The starting design is a 72-residue helical minibinder, set against a bacterial protein with a fluoroacetyl-CoA-specific thioesterase-like domain.

Target sequence: MIPGLIGESEMVVKEEDLVSHLGEFDIGVLTTPRLVQLFEEAALQAIRAYIPSGQLTLGVLVKIKHLSPTPLGMKVTAHALLKEIDKNRLFFVVDAYDEVEKVAEGEHERILVPKERFLQKVEKKRTR

Starting binder: QSPMEQAREVFSNFLEWVKKRKKIRGGKGQYKKDKRRWFEIIMKNQAKNLSPEERKKIEKEFERQFEEVMSQ

Predicted structure:
Amino acid sequence: MIPGLIGESEMVVKEEDLVSHLGEFDIGVLTTPRLVQLFEEAALQAIRAYIPSGQLTLGVLVKIKHLSPTPLGMKVTAHALLKEIDKNRLFFVVDAYDEVEKVAEGEHERILVPKERFLQKVEKKRTR
Amino acid sequence: QSPMEQAREVFSNFLEWVKKRKKIRGGKGQYKKDKRRWFEIIMKNQAKNLSPEERKKIEKEFERQFEEVMSQ
Repeated sequence: MIPGLIGESEMVVKEEDLVSHLGEFDIGVLTTPRLVQLFEEAALQAIRAYIPSGQLTLGVLVKIKHLSPTPLGMKVTAHALLKEIDKNRLFFVVDAYDEVEKVAEGEHERILVPKERFLQKVEKKRTR
Repeated sequence: QSPMEQAREVFSNFLEWVKKRKKIRGGKGQYKKDKRRWFEIIMKNQAKNLSPEERKKIEKEFERQFEEVMSQ
């Protein structure tokens, strides 16, 4: 795994992805949380083939500006670039475009952790 | 694999990726600006492992190729 890896993810905006307003009218545009999920998908796609055996990756930070609305039925494509690796920390730059223009940009951070240690930590919480 | 060989591989993969997708993305001008920013990030990261002379060669070589890709 080296800096310079690139990933992408696409979606078509569906009704479940729309901004919800107090029961009156849906604006009919993509929510920021769904776009955050798309960025995580793009980052995962960039690195999935390079994750060491016995490790997994976890999202730590997503910091984005949602710059433009995207209506129902329109395609959105997110891109992620692994710009830097510091020990087990992975730093990405991200952007996204719909069929018309750029709609978001930002940064994303992930970590690599030992799978068994992480699962043990989760199990301890289940058996609290 | 030498630092120069790695840098060439990374840039070639980036440029091929950009070339295949530039017609599908929104307005050409904005896309070019954003991918130039990514080109510069990659250059900065690859340059860490290169001598000053190697850096100049790589920058000149891939700057020309980036502009060629984006002009198509």

The binder's second helix lies across the target's strands, with Trp38 on a patch that includes target Leu81 and Val93. Its first helix meets target Ile2, Ile6 and His79. All structures and outcomes here are computed, not measured, and real binding may differ. Each trial swaps a few binder residues and is compared with the working design, the best so far.

## Trial 1: Positions 34 and 38

Asp34→Gln changes a residue that salt-bridges target Lys102 and hydrogen-bonds to target Tyr97. Trp38→Phe shrinks the ring covering target His79 to Leu81 and Val93 to Asp95. Predicted affinity is far lower, and the binder has no reliable placement. Losing either the charge or the broad ring could be responsible.

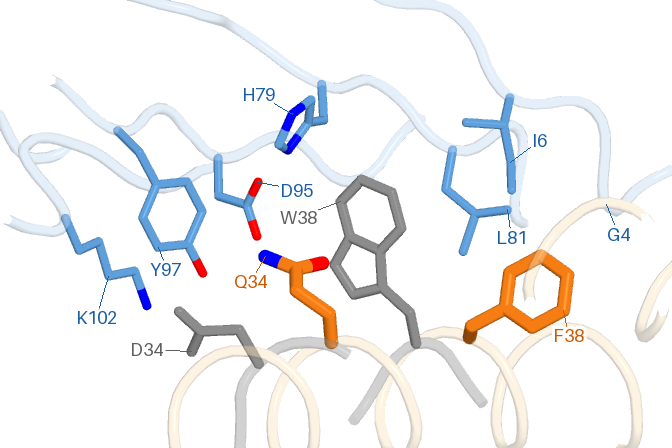
Trp38→Phe and Asp34→Gln overlaid on the earlier pose, with old side chains gray, new ones orange, and target residues including Leu81 and Lys102 blue. Dashes in these pictures mark polar contacts in a single prediction; some don't hold up in repeat predictions, and the text doesn't count them.

## Trial 2: Positions 6, 10 and 31

Gln6→Leu and Val10→Ile alter residues beside target Ile2, while Tyr31→Phe takes the hydroxyl off a ring resting on target Tyr97. The variant ranks far worse. Its position on the target is uncertain, so contacts cannot explain why.

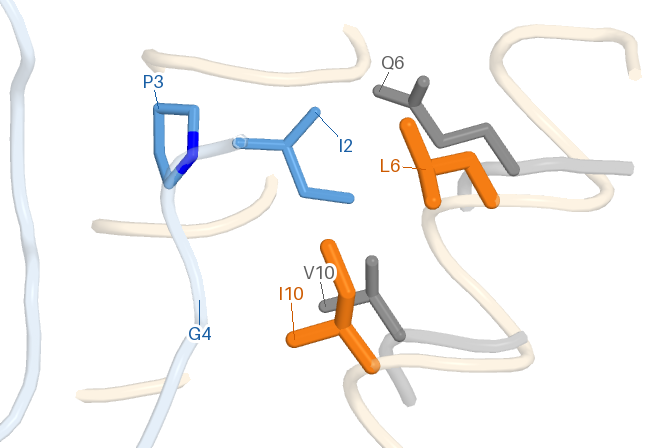
Val10→Ile and Gln6→Leu overlaid on the earlier pose, near target Ile2, Pro3 and Gly4.

## Trial 3: Positions 30 and 38

Gln30→Phe replaces a neighbor of target Lys102, and Trp38→Val removes the ring spanning the strands. The predicted effect is strongly negative, with no trustworthy binding mode. Both smaller residues at 38 accompany large losses, suggesting that the patch needs tryptophan's breadth, though neither is tested alone.

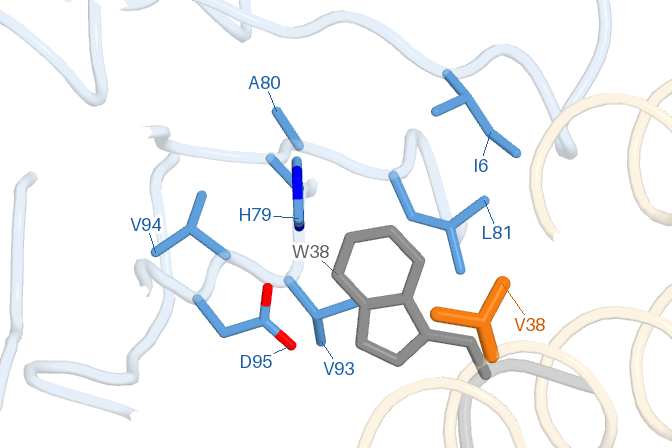
Trp38→Val overlaid on the earlier pose, facing target His79, Leu81 and Val93.

## Trial 4: Positions 17, 27 and 46

Trp17→Phe trims a ring lying against target Ile6 and His79. It comes with Gly27→Ala, at a loop position with no regular partner, and Gln46→His, where glutamine grazes target Pro3. Predicted affinity is higher, and all three enter the working design.

Phe17 keeps both partners, Ala27 meets target Tyr97 and Glu101, and His46 hydrogen-bonds to the backbone of target Pro3. Binder Ile24 also reaches target Tyr97. Alanine may steady the loop, but any of the swaps could contribute.

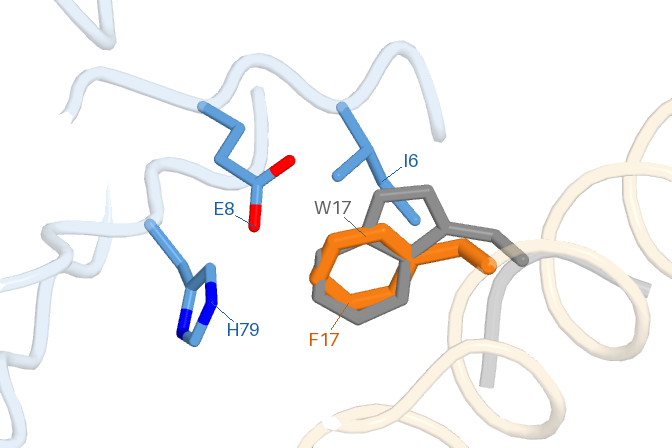
Trp17→Phe beside target Ile6, Glu8 and His79.

## Trial 5: Positions 4 and 45

Met4→Leu lies off the interface. Asn45→Gln lengthens a residue that touches target Pro3 and hydrogen-bonds to the backbone of target Lys83. The pair is predicted to be strongly deleterious, leaving no dependable structure from which to read a cause.

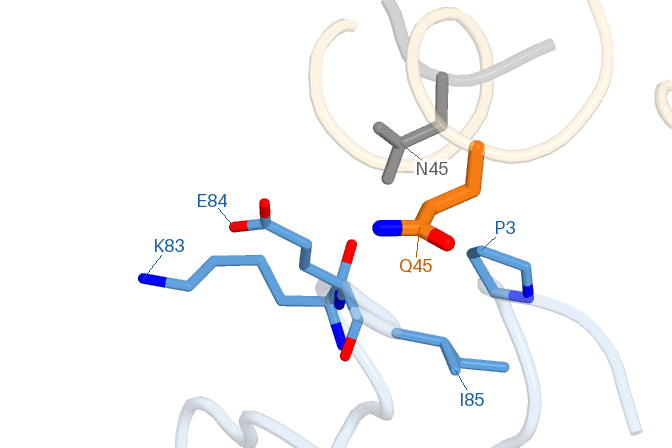
Asn45→Gln overlaid on the earlier pose, near target Pro3 and Lys83.

## Trial 6: Positions 10, 21 and 45

Asn45→Gln returns with Val10→Ile and Arg21→His. Val10 sits against target Ile2 and Gly4, while Arg21 has no lasting partner. This combination ranks far worse and cannot be placed with confidence. Gln45 is common to this trial and the previous one, but its companions could equally be responsible.

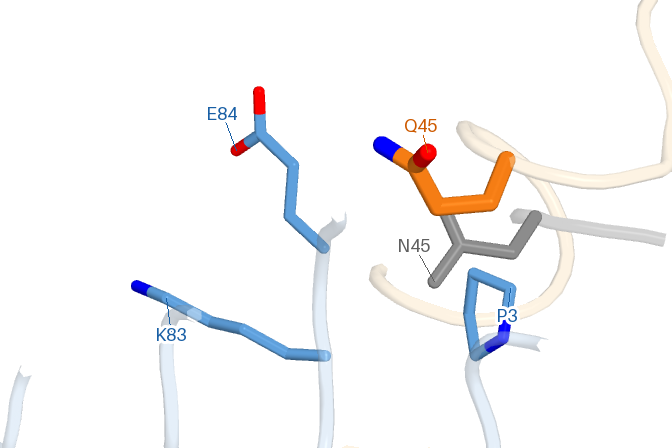
Asn45→Gln with target Pro3, Lys83 and Glu84.

## Trial 7: Positions 22, 24 and 31

Lys22→Ser shortens a loop residue that brushes target Lys75. Ile24→Val and Tyr31→Glu change two residues leaning on target Tyr97. The predicted effect is positive, and this becomes the working design.

Val24 touches target Val100 as well as Tyr97, and Glu31 stays against that tyrosine while adding a backbone hydrogen bond. Ser22 has no partner. A closer fit around target Tyr97 may outweigh the loss of a salt bridge from binder Lys35 to target Asp95.

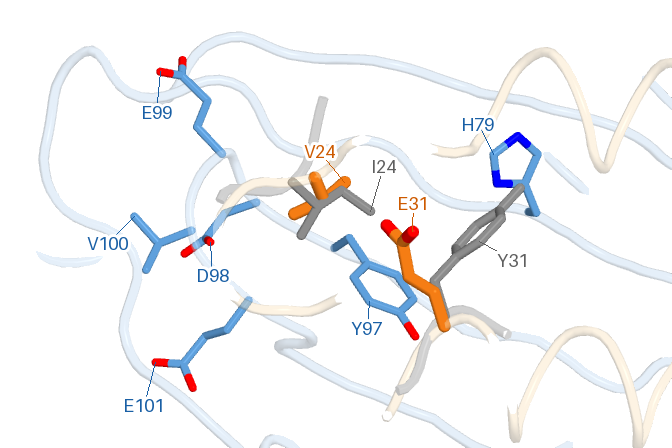
Ile24→Val and Tyr31→Glu around target Tyr97 and Val100.

## Trial 8: Positions 21, 25 and 40

Arg21→Lys, Arg25→Val and Glu40→Asp all replace residues without stable target contacts. The set is predicted to be neutral and is not kept. Binder Val25 and Gly26 form backbone hydrogen bonds with target Glu99 and Val100, which perhaps only repay the cost of ordering the loop and displacing water.

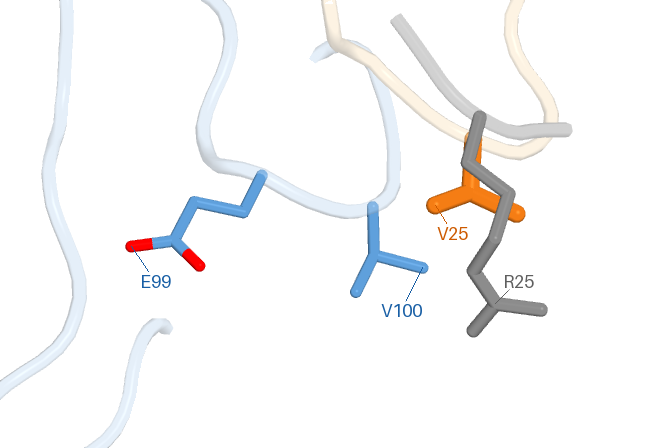
Arg25→Val beside target Glu99 and Val100.

## Trial 9: Positions 26, 31 and 45

Gly26→Met adds a side chain near target Val100, Glu31→Trp enlarges a partner of target Tyr97, and Asn45→Trp replaces the residue bonded to target Lys83. Predicted affinity is about the same, so the working design stands.

Met26 meets target Val100 and Trp31 adds target His79, but the bond to Lys83 disappears and binder Trp38 loses some packing. The gains and losses may cancel.

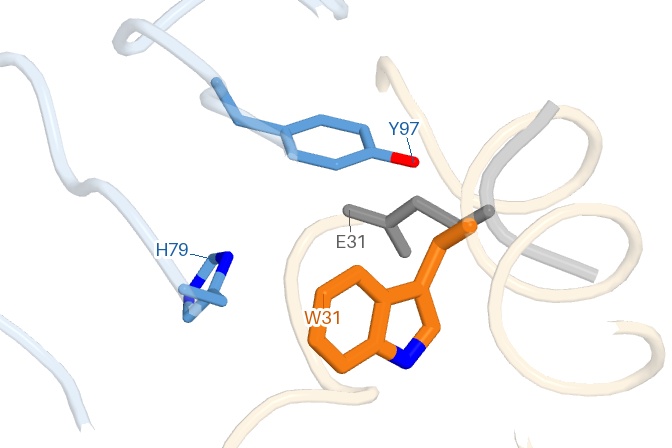
Glu31→Trp with target His79 and Tyr97.

## Trial 10: Positions 17 and 31

Phe17→Tyr adds a hydroxyl to the ring on target Ile6 and His79, and Glu31→Lys reverses a charge beside target Tyr97. The result ranks far worse.

Both residues keep their partners, and small losses at target Val100 and Pro3 hardly explain the drop. The hydroxyl may be costly to bury, or lysine may be unwelcome in an already positive stretch of the binder.

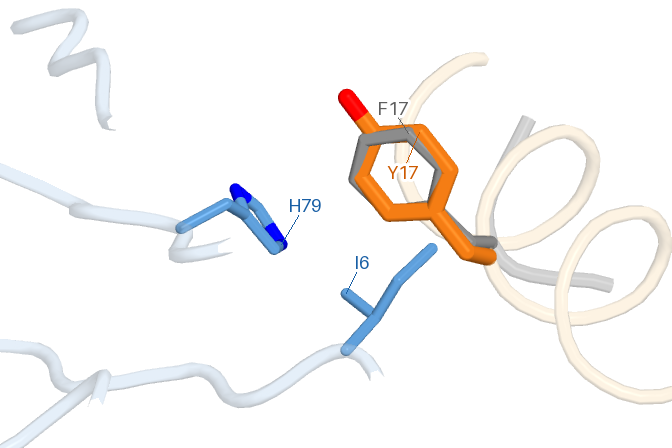
Phe17→Tyr against target Ile6 and His79.

## Trial 11: Positions 17 and 27

Phe17→Leu removes that same ring, and Ala27→Gly removes the methyl touching target Tyr97. Predicted affinity is much lower. Leu17 still reaches target Ile6 and His79, but Gly27 leaves Tyr97 and only skims target Val100. A looser loop, the loss of a flat ring, or both could account for it.

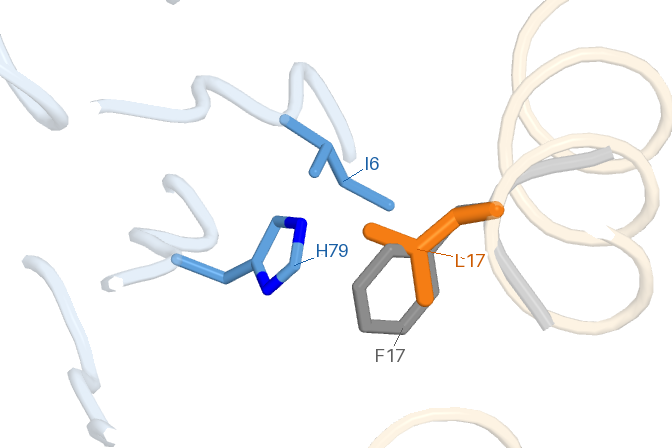
Phe17→Leu against target Ile6 and His79.

## Trial 12: Positions 31, 34 and 46

Glu31→Asp shortens a neighbor of target Tyr97, Asp34→Gly deletes the side chain paired with target Lys102, and His46→Pro replaces the residue bonded to target Pro3. Together they are predicted to be deleterious.

Gly34 and Pro46 lose touch with the target, and Asp31, though bonded to Tyr97, sits near the like charge of target Asp95. Glycine and proline also tend to destabilize helices, which may add to the cost.

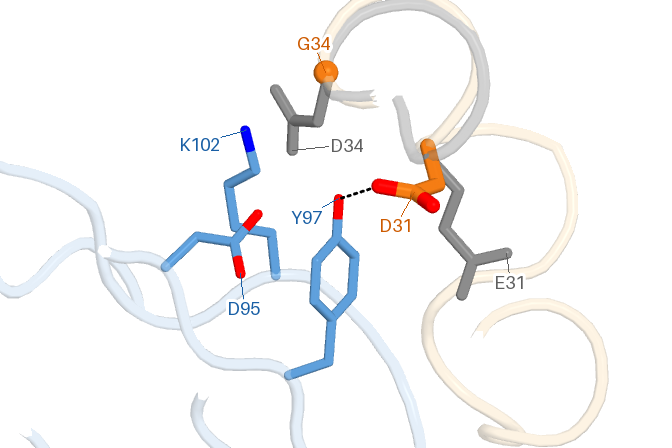
Glu31→Asp and Asp34→Gly near target Asp95, Tyr97 and Lys102.

## Trial 13: Positions 45 and 69

Asn45→Gln again changes the residue between target Pro3 and Lys83, now with Val69→Ile, off the interface in the third helix. The variant ranks better, and both swaps join the working design.

Gln45 touches Pro3 but gives up the bond to Lys83, and Ile69 has no target partner, so the contacts do not explain the gain. Given trials 5 and 6, the outcome with Gln45 seems to depend on the rest of the sequence.

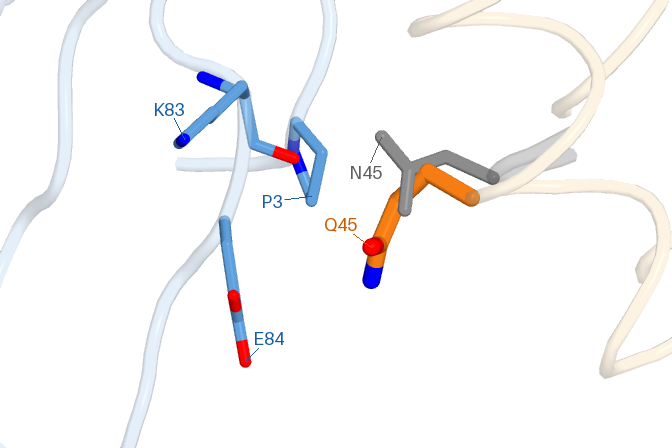
Asn45→Gln beside target Pro3, Lys83 and Glu84.

## Trial 14: Positions 10, 16 and 21

Val10→Ile enlarges the residue on target Ile2 and Gly4, while Glu16→Ala and Arg21→His replace residues with no consistent contact. The predicted effect is negative.

Ile10 keeps valine's partners, and His21 gains a hydrogen bond to target Glu8 and contact with target His79. However, binder Val24 leaves target Val100, and binder Gln30 loses a backbone bond to target Tyr97. Those losses may matter more.

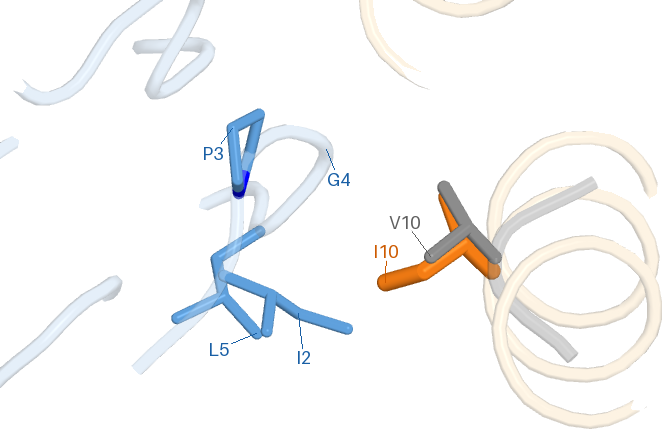
Val10→Ile beside target Ile2 and Gly4.

## Trial 15: Positions 10, 21 and 67

Val10→Ile and Arg21→His recur with Glu67→Gln, at another position off the interface. Predicted affinity is again lower. His21 makes the same new contacts, and the same ones vanish at target Val100 and Tyr97, which points toward the two shared swaps.

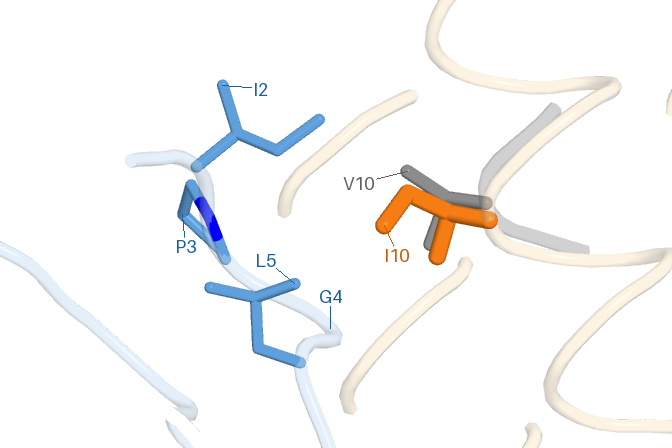
Val10→Ile along target Ile2 through Leu5.

## Trial 16: Positions 1 and 10

Here Val10→Ile, facing target Ile2 and Gly4, comes only with Gln1→Ser at the binder's free tip. The design ranks worse, with no contact change to explain it. This is the closest to a lone test of Ile10, and it suggests that the extra carbon fits poorly.

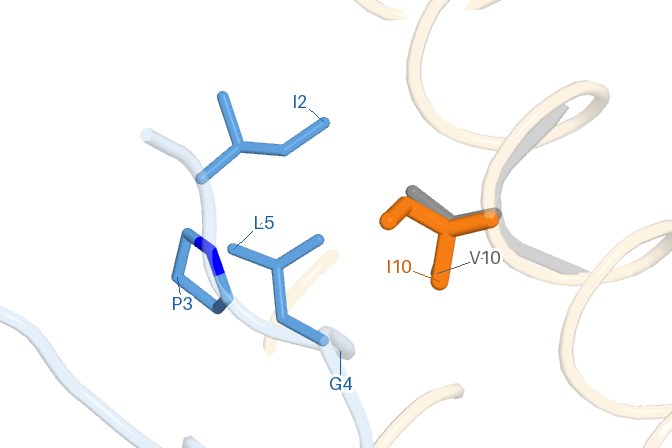
Val10→Ile facing target Ile2, Pro3 and Gly4.

## Trial 17: Positions 10, 34 and 45

Val10→Phe and Gln45→Trp add bulk to residues touching the target's Ile2 to Gly4 stretch. Asp34→Gln neutralizes the partner of target Lys102. The trio is predicted to be strongly deleterious.

Phe10 extends to target Leu5, and Trp45 stays on target Pro3. Gln34 bonds to target Asp95 and leaves Tyr97 and Lys102, while binder Val24 and Gln30 lose packing nearby. The unraveling of this cluster is a plausible cause.

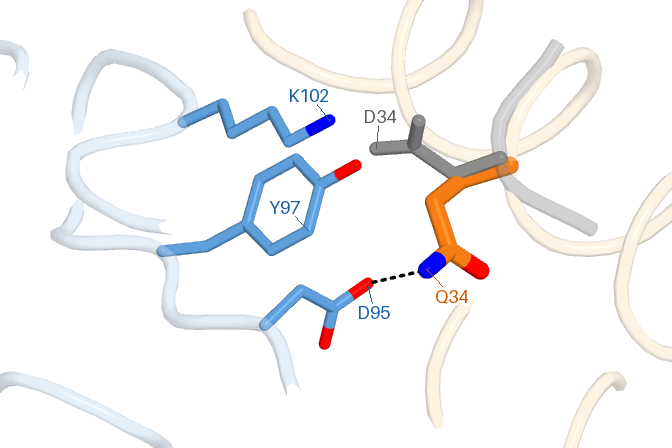
Asp34→Gln among target Asp95, Tyr97 and Lys102.

## Trial 18: Positions 21 and 31

Arg21→His changes an unengaged loop residue, and Glu31→Ala cuts back a side chain lying on target Tyr97. Predicted affinity is far lower, and no convincing complex emerges. Alanine may cover the tyrosine too poorly, but every variant carrying His21 has also lost ground.

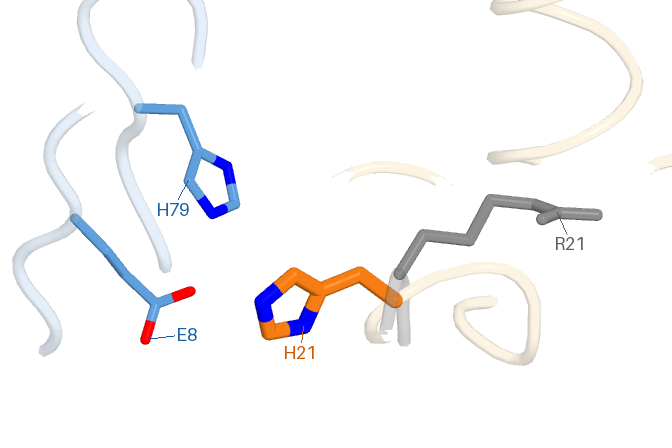
Arg21→His overlaid on the earlier pose, near target Glu8 and His79.

## Trial 19: Positions 14, 41 and 45

Phe14→Tyr alters a ring on target Ile6, Ile41→Leu reshapes a residue on target Leu81, Lys83 and Val93, and Gln45→Met changes a partner of target Pro3. The variant ranks far worse, and its placement is unresolved. A new hydroxyl or altered branching might disturb the hydrophobic fit, but the swaps cannot be separated.

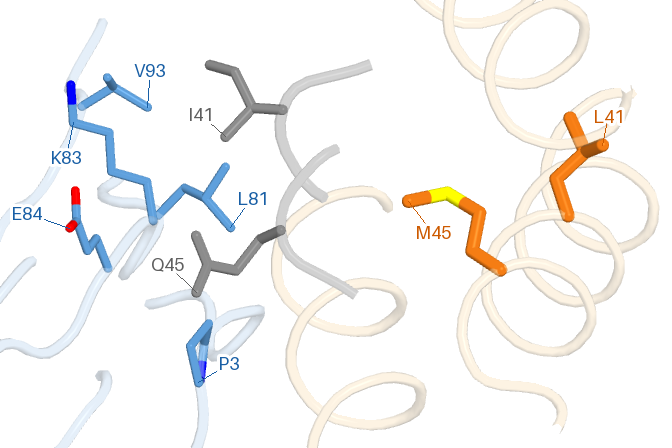
Ile41→Leu and Gln45→Met overlaid on the earlier pose, near target Pro3, Leu81 and Val93.

## The final design

The overall best comes from trial 13 and ranks far better than the start. It carries Trp17→Phe, Lys22→Ser, Ile24→Val, Gly27→Ala, Tyr31→Glu, Asn45→Gln, Gln46→His and Val69→Ile, and its interface is predicted with confidence.

Final binder: QSPMEQAREVFSNFLEFVKKRSKVRGAKGQEKKDKRRWFEIIMKQHAKNLSPEERKKIEKEFERQFEEIMSQ

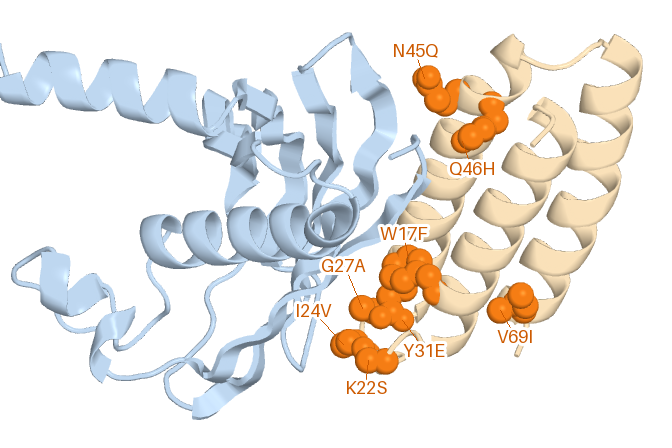
The final complex, with the target pale blue, the binder pale orange and side chains that differ from the start as orange spheres.

## What this target wants

Since swaps always come in groups, preferences at single positions are inferences. The predictions favor a hydrophobic center on the target's strands: broad Trp38, supported by Ile41 and Ile42, over target Leu81 and its neighbors, with Phe14 and Phe17 on target Ile6.

Around target Tyr97, they favor small nonpolar loop residues, Val24 and Ala27, and glutamate at 31, where tryptophan also appears tolerated. Binder Asp34 links target Tyr97 and Lys102, and its charge seems worth keeping despite the nearby target Asp95 and Glu105. At the target's N-terminal loop, they favor compact Val10, with Gln45 touching target Pro3 and His46 bonding to its backbone.

The predictions disfavor variants that shrink Trp38, remove the charge at 34, enlarge Val10, add hydroxyls at 14 or 17, or put glycine and proline into the second helix. New contacts at the edge, such as those of His21, bring no predicted gain when the binder's hold around target Tyr97 and Val100 loosens.